# Designing a minibinder against TIM50

The target is the FCP1 homology domain of TIM50, a mitochondrial import inner membrane translocase subunit from Yarrowia lipolytica: PYQRPLTLVIALDDLLVHQEWSREHGWRVAKRPGVDYFLGYLGQYYEIVLFSSQYMANCEKLIMKLDPYHAWFSHVLTREHTTYEDGKLVKDLSLMNRDMGKIIIIDPDTGCTMKQPENSIPIEPWKGTPGDKELVKLIPFLEWL

The starting binder has 86 residues: EERRLFARIFHLAIRAYNMFRNGAGKEEFEALLEEYYSAAKEFIERFGGSPDVEEAINAYRAAIQLAKLMGIEDFPHSVEDLRRLQ

Backbone model:
């Protein structure tokens, strides 16, 4: 009666955080409303895998700030783990050594999920708008599974 | 074959959520629910001893909860109908 946990593969940019450069403020990084609750709550039920299209060197400090105790992300995948198809970087879930019937990928960039659209929940990319509720809106569905 | 059918059920749950978020009409969503119920019923009937049966029922329950949020209250195939197949 033991059942393997579901895997939740999530993007970094414009899903959990938004980064912008300005001459006035330099690099600014904001966390999407609800991100800490989302990760902390769903981590009890899902294996959470962060999959960023950035190179590890470019995002590792941000990832460490987001998950400083290594408590939320079971694995971190980056551009080195993407494939290149039709001129696009693709997050090919078939390469993750997981049951395809137990993976959900949430990524605002539908181009990178083109190999398994049936596993994908597209979500509005977050551009720093306060009061955004898109992560929180996902929780009831993901909890019901 | 068991894993393939379960994957279809799981993918139907994701498709239901995406249709819900994209504002699908009630008739379109009910057609998905019919397909979903049929797949879940087949899985339970053929693989009732599978450790994935409870997850298949949970996935169907999630789709039914989405239907309720859309105002679909009278869909004829309930979660309990699946549990009775066990």
């Amino acid at each position: 009666p033991y059942q393997r946990p579901l895997t939740l593969v999530i993007a970094l940019d414009d899903l959990l955080v938004h980064q912008e450069w300005s001459r006035e403020h330099g690099w600014r990084v904001a966390k999407r409303p609800g991100v800490d609750y989302f990760l902390g709550y769903l981590g009890q039920y899902y294996e959470i895998v962060l999959f960023s299209s950035q190179y590890m060197a470019n995002c590792e400090k941000l990832i460490m700030k987001l998950d400083p105790y290594h408590a939320w992300f079971s694995h971190v995948l980056t551009r080195e783990h993407t494939t290149y198809e039709d001129g696009k970087l693709v997050k090919d879930l078939s390469l993750m050594n997981r049951d395809m019937g137990k993976i959900i990928i949430i990524d605002p960039d539908t181009g990178c999920t083109m190999k398994q659209p049936e596993n994908s929940i597209p979500i509005e990319p977050w551009k720093g708008t306060p009061g955004d509720k898109e992560l929180v809106k996902l929780i009831p569905f993901l909890e019901w599974l | 074959e068991e894993r393939r059918l379960f994957a279809r059920i799981f993918h139907l749950a994701i498709r239901a959520y995406n249709m819900f978020r994209n504002g699908a009409g009630k008739e379109e969503f009910e057609a998905l629910l019919e397909e979903y119920y049929s797949a879940a019923k087949e899985f339970i009937e053929r693989f009732g001893g599978s450790p994935d049966v409870e997850e298949a029922i949970n996935a169907y329950r999630a789709a039914i909860q989405l239907a309720k949020l859309m105002g679909i209250e009278d869909f004829p195939h309930s979660v309990e109908d699946l549990r009775r197949l066990q």

The site combines hydrophobic residues, including target Leu6, Ile104, Phe141 and Trp144, with polar ones such as Asp99, Lys102 and Asn119. Binder helix 1 (positions 3–21 here) and helix 3 (51–66) face it. Residues numbered above 86 belong to the target, and lower numbers belong to the binder unless marked "target".

All structures and outcomes are computed, and none has been tested experimentally. Each variant is built on and compared with the best design so far, called the reference.

## Glu55→Tyr

Glu55 rests against target Leu6. Does tyrosine improve recognition of the target?

Prediction: Yes, slightly, and this variant becomes the reference.

Tyr55 keeps that contact, reaches target Gln3 and hydrogen-bonds to the backbone of target Arg4. A ring probably suits the neighboring leucine better than a charge does.

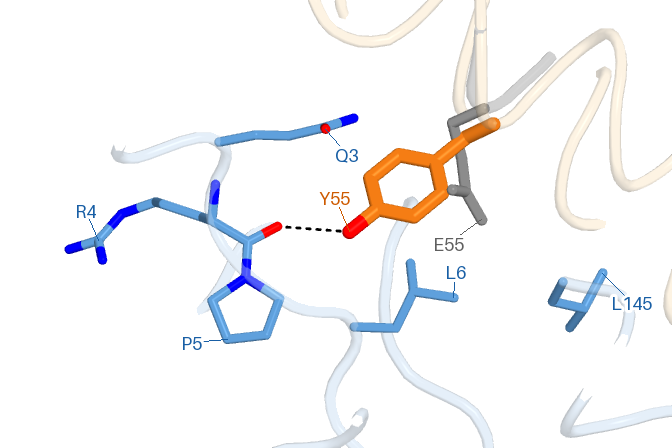
Glu55→Tyr near target Gln3, Arg4 and Leu6, with the old side chain gray, the new one orange and target residues blue. Only one of the repeated predictions is pictured each time, with dashes for its possible hydrogen bonds; the discussion ignores those that don't recur across predictions.

## Arg3→Asn

Arg3 forms a salt bridge with Asp99. True or false: the asparagine variant and the reference bind about equally?

Prediction: True, and the reference stays.

Asn3 makes no lasting contact, suggesting that this bridge contributes little.

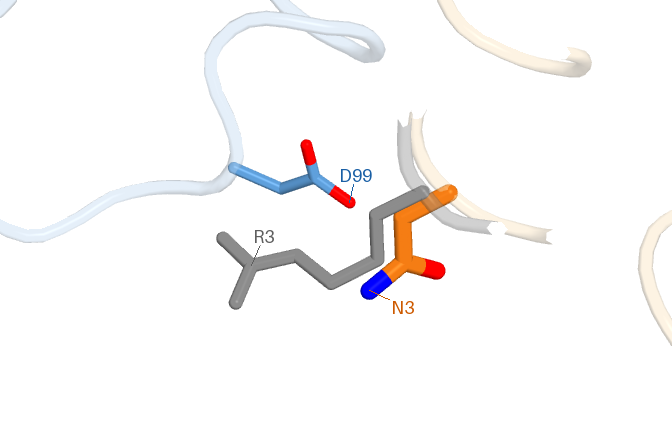
Arg3→Asn near target Asp99.

## His11→Gln

His11 touches Glu118 and hydrogen-bonds to Asn119. Does glutamine strengthen, weaken or preserve binding?

Prediction: It preserves binding, and is not adopted.

Gln11 makes both contacts, so its amide apparently can stand in for the polar ring.

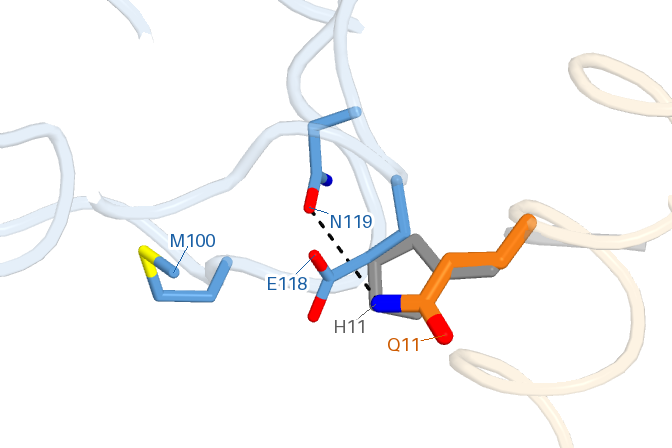
His11→Gln near target Glu118 and Asn119.

## Gln65→Glu

Gln65 lies against Trp144. Is glutamate good or bad for binding?

Prediction: Neither, so Gln65 stays.

The similarly shaped Glu65 still meets Trp144, and its charge seems tolerated.

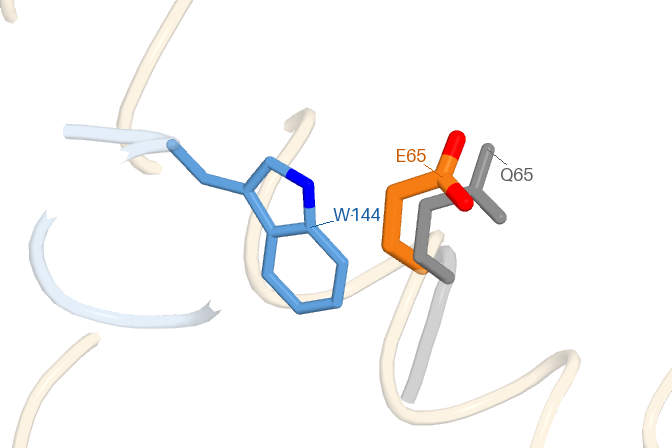
Gln65→Glu near target Trp144.

## Phe6→Leu/Tyr17→Phe/Tyr55→Leu

Phe6 touches Lys102, Tyr17 meets Ile121, Leu138 and Phe141, and Tyr55 contacts target Gln3, Arg4 and Leu6. How would the binder fare with all three substitutions?

Prediction: Likely better than the reference, which it replaces.

Binder Leu6 only grazes the target, Phe17 keeps its hydrophobic partners, and Leu55 sits against target Leu6 and Lys102. A better nonpolar fit at 55 is plausible, but that substitution is not tested alone.

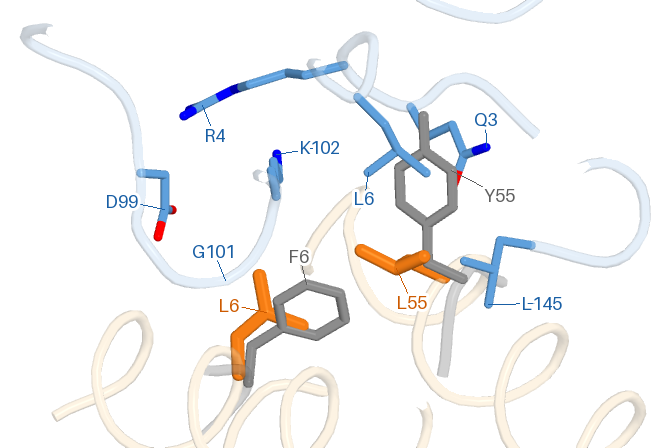
Tyr55→Leu and Phe6→Leu near target Leu6, Asp99 and Lys102.

## Phe10→Tyr/Asn58→Phe

Phe10 nestles among target Leu6 and residues Gly101 through Ile104, while Asn58 touches Leu145. Does this pair damage binding?

Prediction: It does, severely, and is discarded.

Tyr10 retains only target Leu6, Phe58 meets target Tyr2, and Ile14 loses Ile104. The binder seems to shift, and either substitution could contribute.

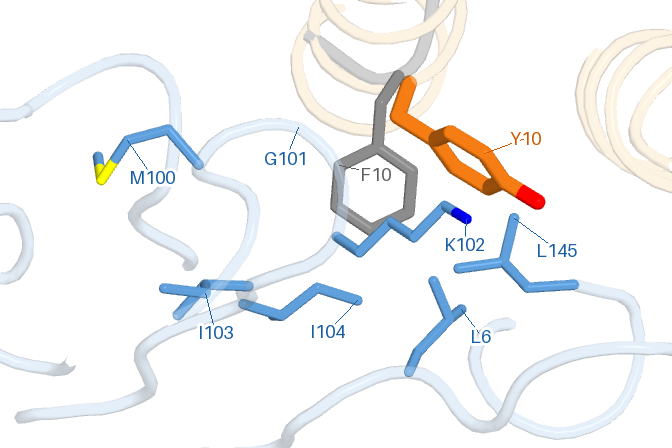
Phe10→Tyr near target Leu6 and Gly101 through Ile104.

## Leu6→Asn/Phe10→Arg/Asn58→Trp

Binder Leu6 skims the loop around Gly101, Phe10 occupies its pocket beside Ile104, and Asn58 meets Leu145. Do these substitutions improve recognition?

Prediction: No, recognition worsens greatly.

Asn6 remains marginal, and Trp58 hydrogen-bonds to the backbone of Glu143 and Trp144. Arg10 contacts only Gly101, bonding to its backbone. The new hydrogen bonds probably cannot repay the lost hydrophobic packing.

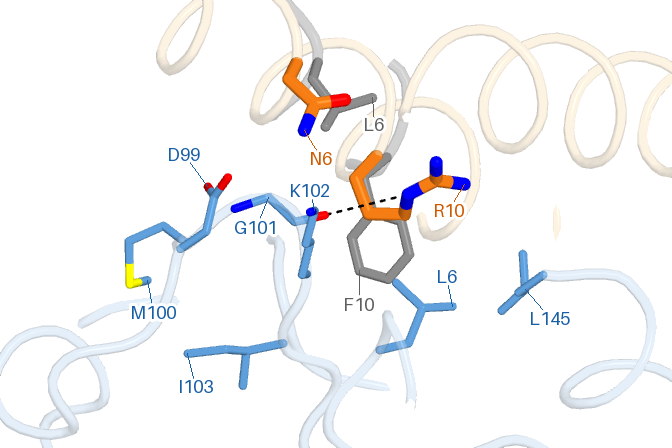
Phe10→Arg and Leu6→Asn near target Leu6, Asp99 and Gly101.

## Phe10→Leu/Phe17→Tyr/Gln65→Glu

Phe10 fills its pocket, Phe17 covers Ile121, Leu138 and Phe141, and Gln65 touches Trp144. True or false: this variant and the reference bind about equally?

Prediction: True, so nothing is carried forward.

Leu10 holds Gly101, Lys102 and Ile104, Tyr17 adds a hydrogen bond to the Lys137 backbone, and Glu65 keeps Trp144. Leucine appears an adequate nonpolar filler, at least in this combination.

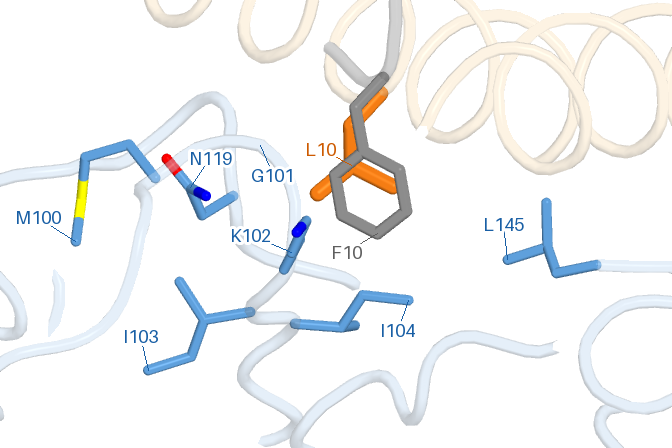
Phe10→Leu near target Gly101, Lys102 and Ile104.

## Phe17→Tyr

Phe17 lies on Ile121, Leu138 and Phe141. Does restoring its hydroxyl strengthen, weaken or preserve binding?

Prediction: It preserves binding, and Phe17 stays.

Tyr17 has the same partners. The earlier gain from three substitutions therefore probably comes from position 6, position 55 or both.

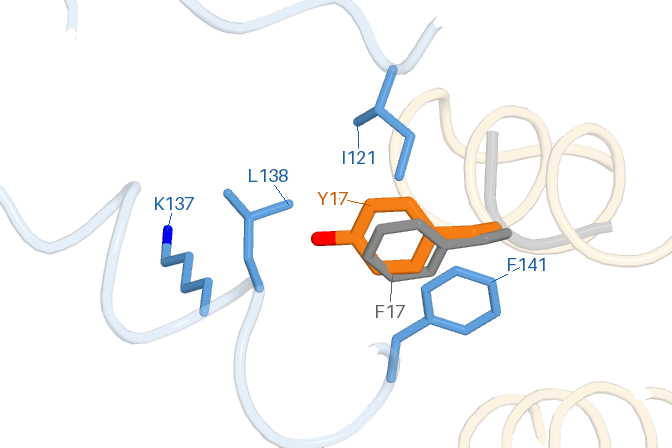
Phe17→Tyr near target Ile121, Leu138 and Phe141.

## Phe10→Met/Phe17→Val/Gln65→Met

Phe10 reaches from target Leu6 to Ile104, Phe17 spans Ile121, Leu138 and Phe141, and Gln65 meets Trp144. Is this set good or bad for binding?

Prediction: Bad, and the reference stands.

Met10 keeps only Gly101 and Ile104, Val17 keeps only Phe141, and Met65 still touches Trp144. Removing both rings likely leaves hydrophobic surface poorly covered.

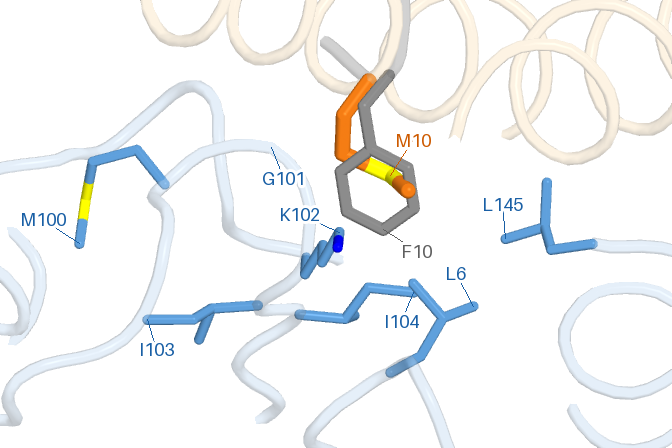
Phe10→Met near target Leu6, Gly101 and Ile104.

## Leu55→Asp

Leu55 leans on target Leu6 and Lys102. How would the binder fare with aspartate?

Prediction: Likely far worse than the reference.

Asp55 merely brushes target Arg4, and the salt bridge from Asp52 to Lys102 disappears. A short, charged side chain is probably costly to bury against leucine, even with a lysine nearby.

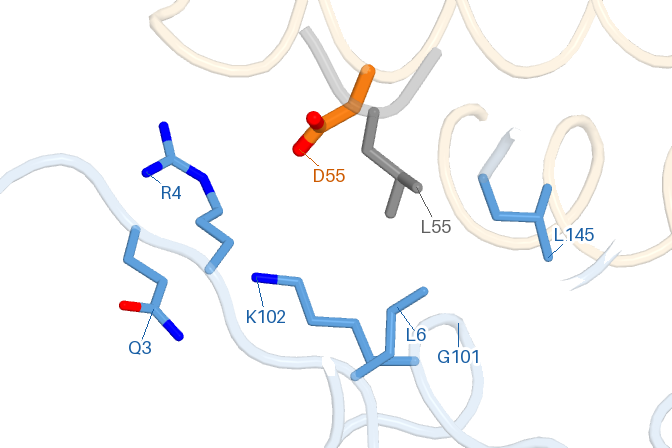
Leu55→Asp near target Arg4, Leu6 and Lys102.

## Phe10→Asp/Arg21→Leu/Pro51→Ile

Phe10 sits in its pocket, Arg21 hydrogen-bonds to the Pro122 backbone, and Pro51 has no regular partner. Do these substitutions damage binding?

Prediction: They do, and binding suffers greatly.

The binder cannot be placed reliably, so contacts offer no explanation. On chemical grounds, a charge in the Phe10 pocket is a likely culprit.

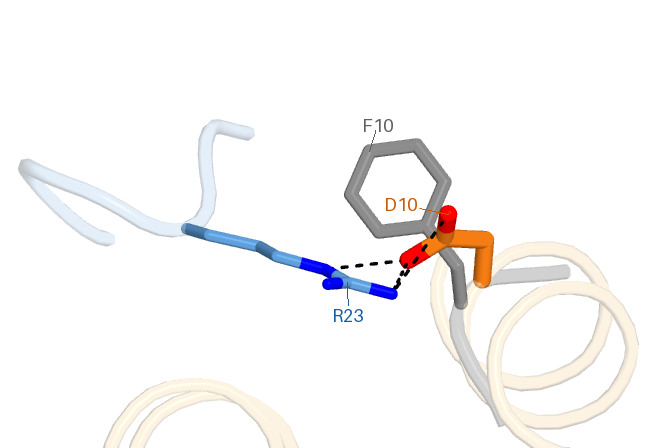
Phe10→Asp with target Arg23, the old binder overlaid on the new pose.

## Arg21→Ser/Leu66→Phe

Arg21 bonds to the Pro122 backbone, and Leu66 touches Trp144. Does this pair improve recognition?

Prediction: No, recognition worsens.

Ser21 loses touch with the target. Phe66 adds Phe141, but Ala62 loses it. The missing hydrogen bond or crowding by the new ring could be responsible.

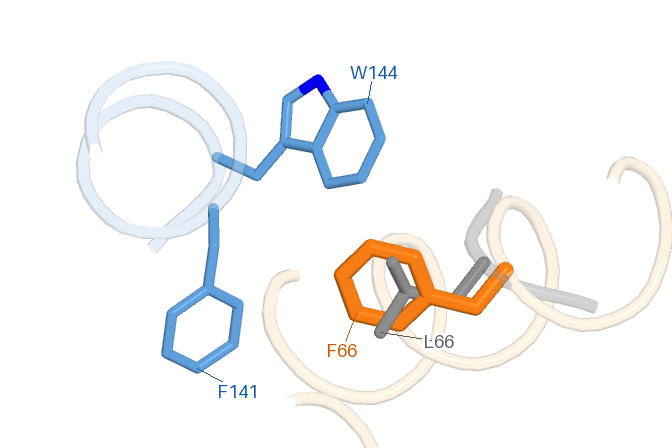
Leu66→Phe near target Phe141 and Trp144.

## His11→Arg/Phe17→Tyr/Gln65→Glu

His11 contacts Glu118 and Asn119, Phe17 the patch around Leu138, and Gln65 the Trp144 ring. True or false: this variant binds about as well as the reference?

Prediction: True, and the reference is unchanged.

Each new residue keeps the old partners, and Arg11 retains the hydrogen bond to Asn119, which may explain the tolerance.

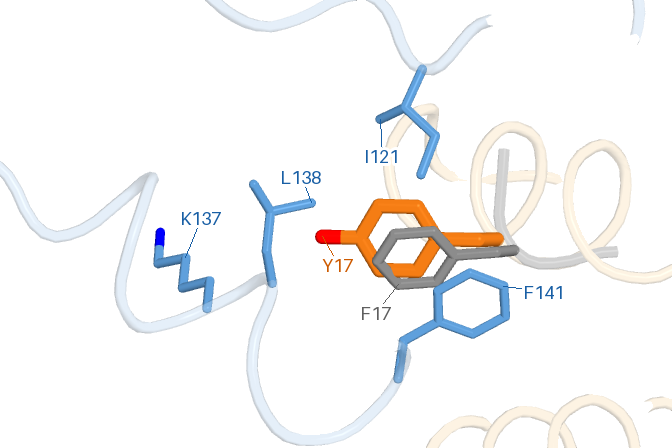
Phe17→Tyr near target Ile121, Lys137, Leu138 and Phe141.

## His11→Gln/Glu54→Gln

His11 hydrogen-bonds to Asn119, while Glu54 has no consistent target contact. Does this pair strengthen, weaken or preserve binding?

Prediction: It preserves binding, and neither substitution is kept.

Gln11 again supplies the hydrogen bond, and Gln54 remains unengaged, so the interface seems little disturbed.

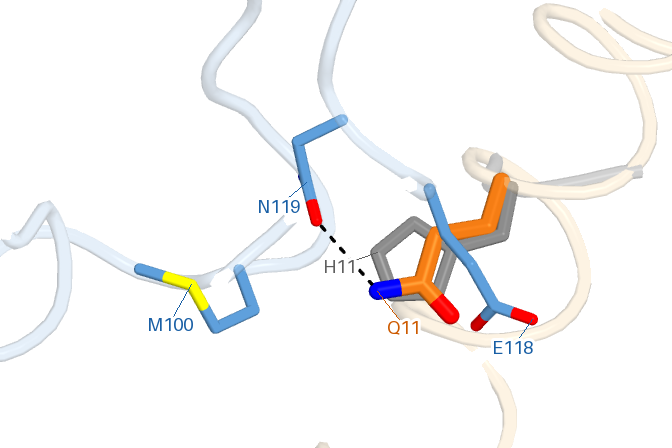
His11→Gln near target Met100, Glu118 and Asn119.

## Phe10→Tyr

Phe10 contacts target Leu6 and Gly101 through Ile104. Is tyrosine alone good or bad for binding?

Prediction: Very bad.

Tyr10 touches only target Leu6 and Leu145, while Ile14 and Leu55 also lose contacts. The pocket apparently cannot accommodate the hydroxyl. This substitution could by itself account for the Phe10→Tyr/Asn58→Phe result.

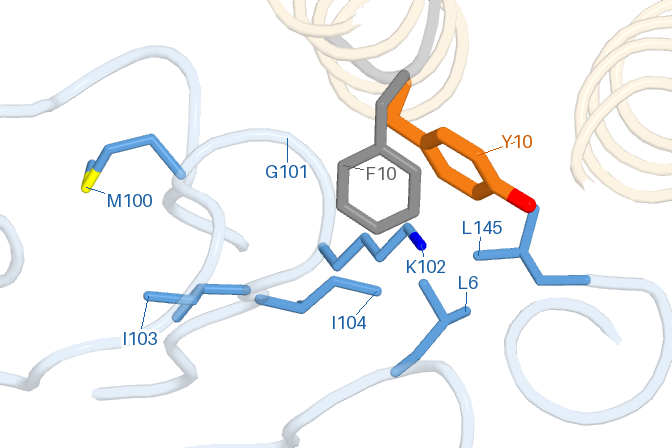
Phe10→Tyr near target Leu6, Ile104 and Leu145.

## Ala13→Tyr/Asn18→Trp

Ala13 scarcely reaches Phe141, and Asn18 hydrogen-bonds to the Ser120 backbone. How would the binder fare with both enlarged?

Prediction: Likely far worse than the reference.

Tyr13 engages Phe141 and Leu145, and Trp18 keeps the Ser120 bond while adding Pro122. However, Phe10, His11 and Ile14 each lose a contact, suggesting that the bulk pries helix 1 out of position.

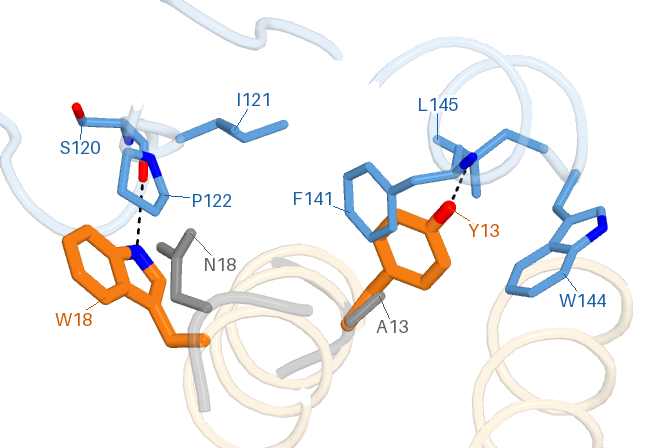
Asn18→Trp and Ala13→Tyr near target Ser120, Pro122, Phe141 and Leu145.

## Arg3→Lys/Arg61→Phe

Arg3 rests against Asp99, and Arg61 has no stable partner on the target. Does this pair damage binding?

Prediction: It doesn't. Binding improves, and this becomes the reference.

Lys3 forms a salt bridge with Asp99, Phe61 lies against Trp144, and Asn58 gains a hydrogen bond to the Leu145 backbone. Since Arg3→Asn changes little, the aromatic contact may matter more, though neither substitution is isolated.

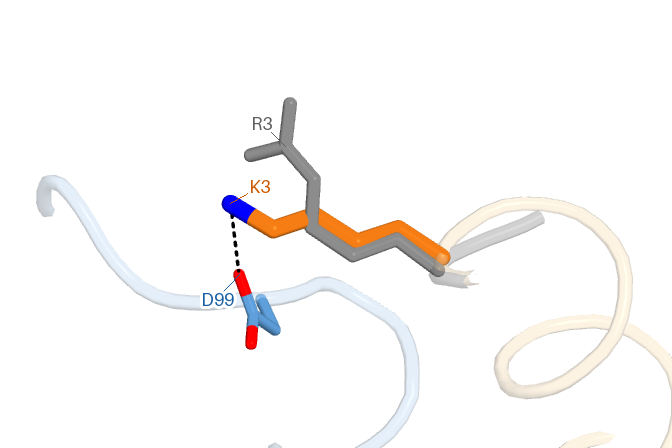
Arg3→Lys near target Asp99.

## Asp52→Thr/Gln65→Ile

Asp52 forms a salt bridge with Lys102, and Gln65 touches Trp144. Do these substitutions improve recognition?

Prediction: No, recognition worsens sharply, and the reference stays.

Thr52 gives up the bridge and only grazes target Tyr2, Ile65 keeps Trp144, and Ile14 loses Ile104. The broken bridge is a plausible cause, although both new residues are also β-branched, which can disfavor a helix.

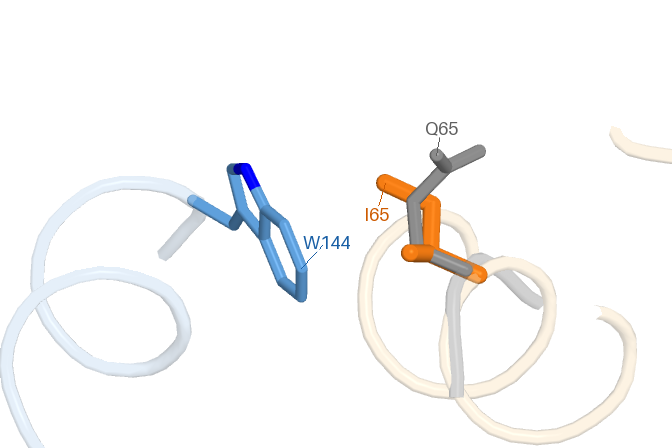
Gln65→Ile near target Trp144.

## The resulting design

The best design overall is the Arg3→Lys/Arg61→Phe variant: EEKRLLARIFHLAIRAFNMFRNGAGKEEFEALLEEYYSAAKEFIERFGGSPDVELAINAYFAAIQLAKLMGIEDFPHSVEDLRRLQ

It carries Arg3→Lys/Phe6→Leu/Tyr17→Phe/Glu55→Leu/Arg61→Phe relative to the start. It is predicted to bind far better than the starting binder, with a confidently modeled interface.

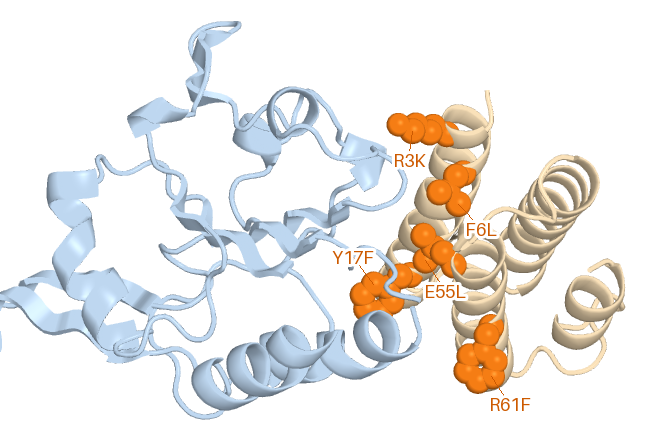
The final complex, with the target pale blue, the binder pale orange and side chains that differ from the start as orange spheres.

## What this target wants

On helix 1, the predictions favor phenylalanine at 10, in the pocket between target Leu6 and Ile104, with leucine tolerated in one combination. Ile14 also meets Ile104, a contact lost in many weaker variants. Position 17 accepts phenylalanine or tyrosine, while 11 accepts histidine, glutamine or arginine, each bonding to Asn119. Asn18 and Arg21 supply hydrogen bonds to the target backbone.

On helix 3, they favor leucine at 55 against target Leu6, retaining Asp52 opposite Lys102, and Phe61, Ala62 and Leu66 around Trp144. The support for Phe61 comes jointly with Lys3, which pairs with Asp99. Position 65 takes glutamine or glutamate equally well.

The predictions argue against tyrosine at 10 and aspartate at 55. Less directly, from combined substitutions, they disfavor charge at 10, shrinking 10 and 17 together, bulky rings at 13 and 18, and Ser21 paired with Phe66. New contacts appear to help only when the existing hydrophobic contacts stay seated.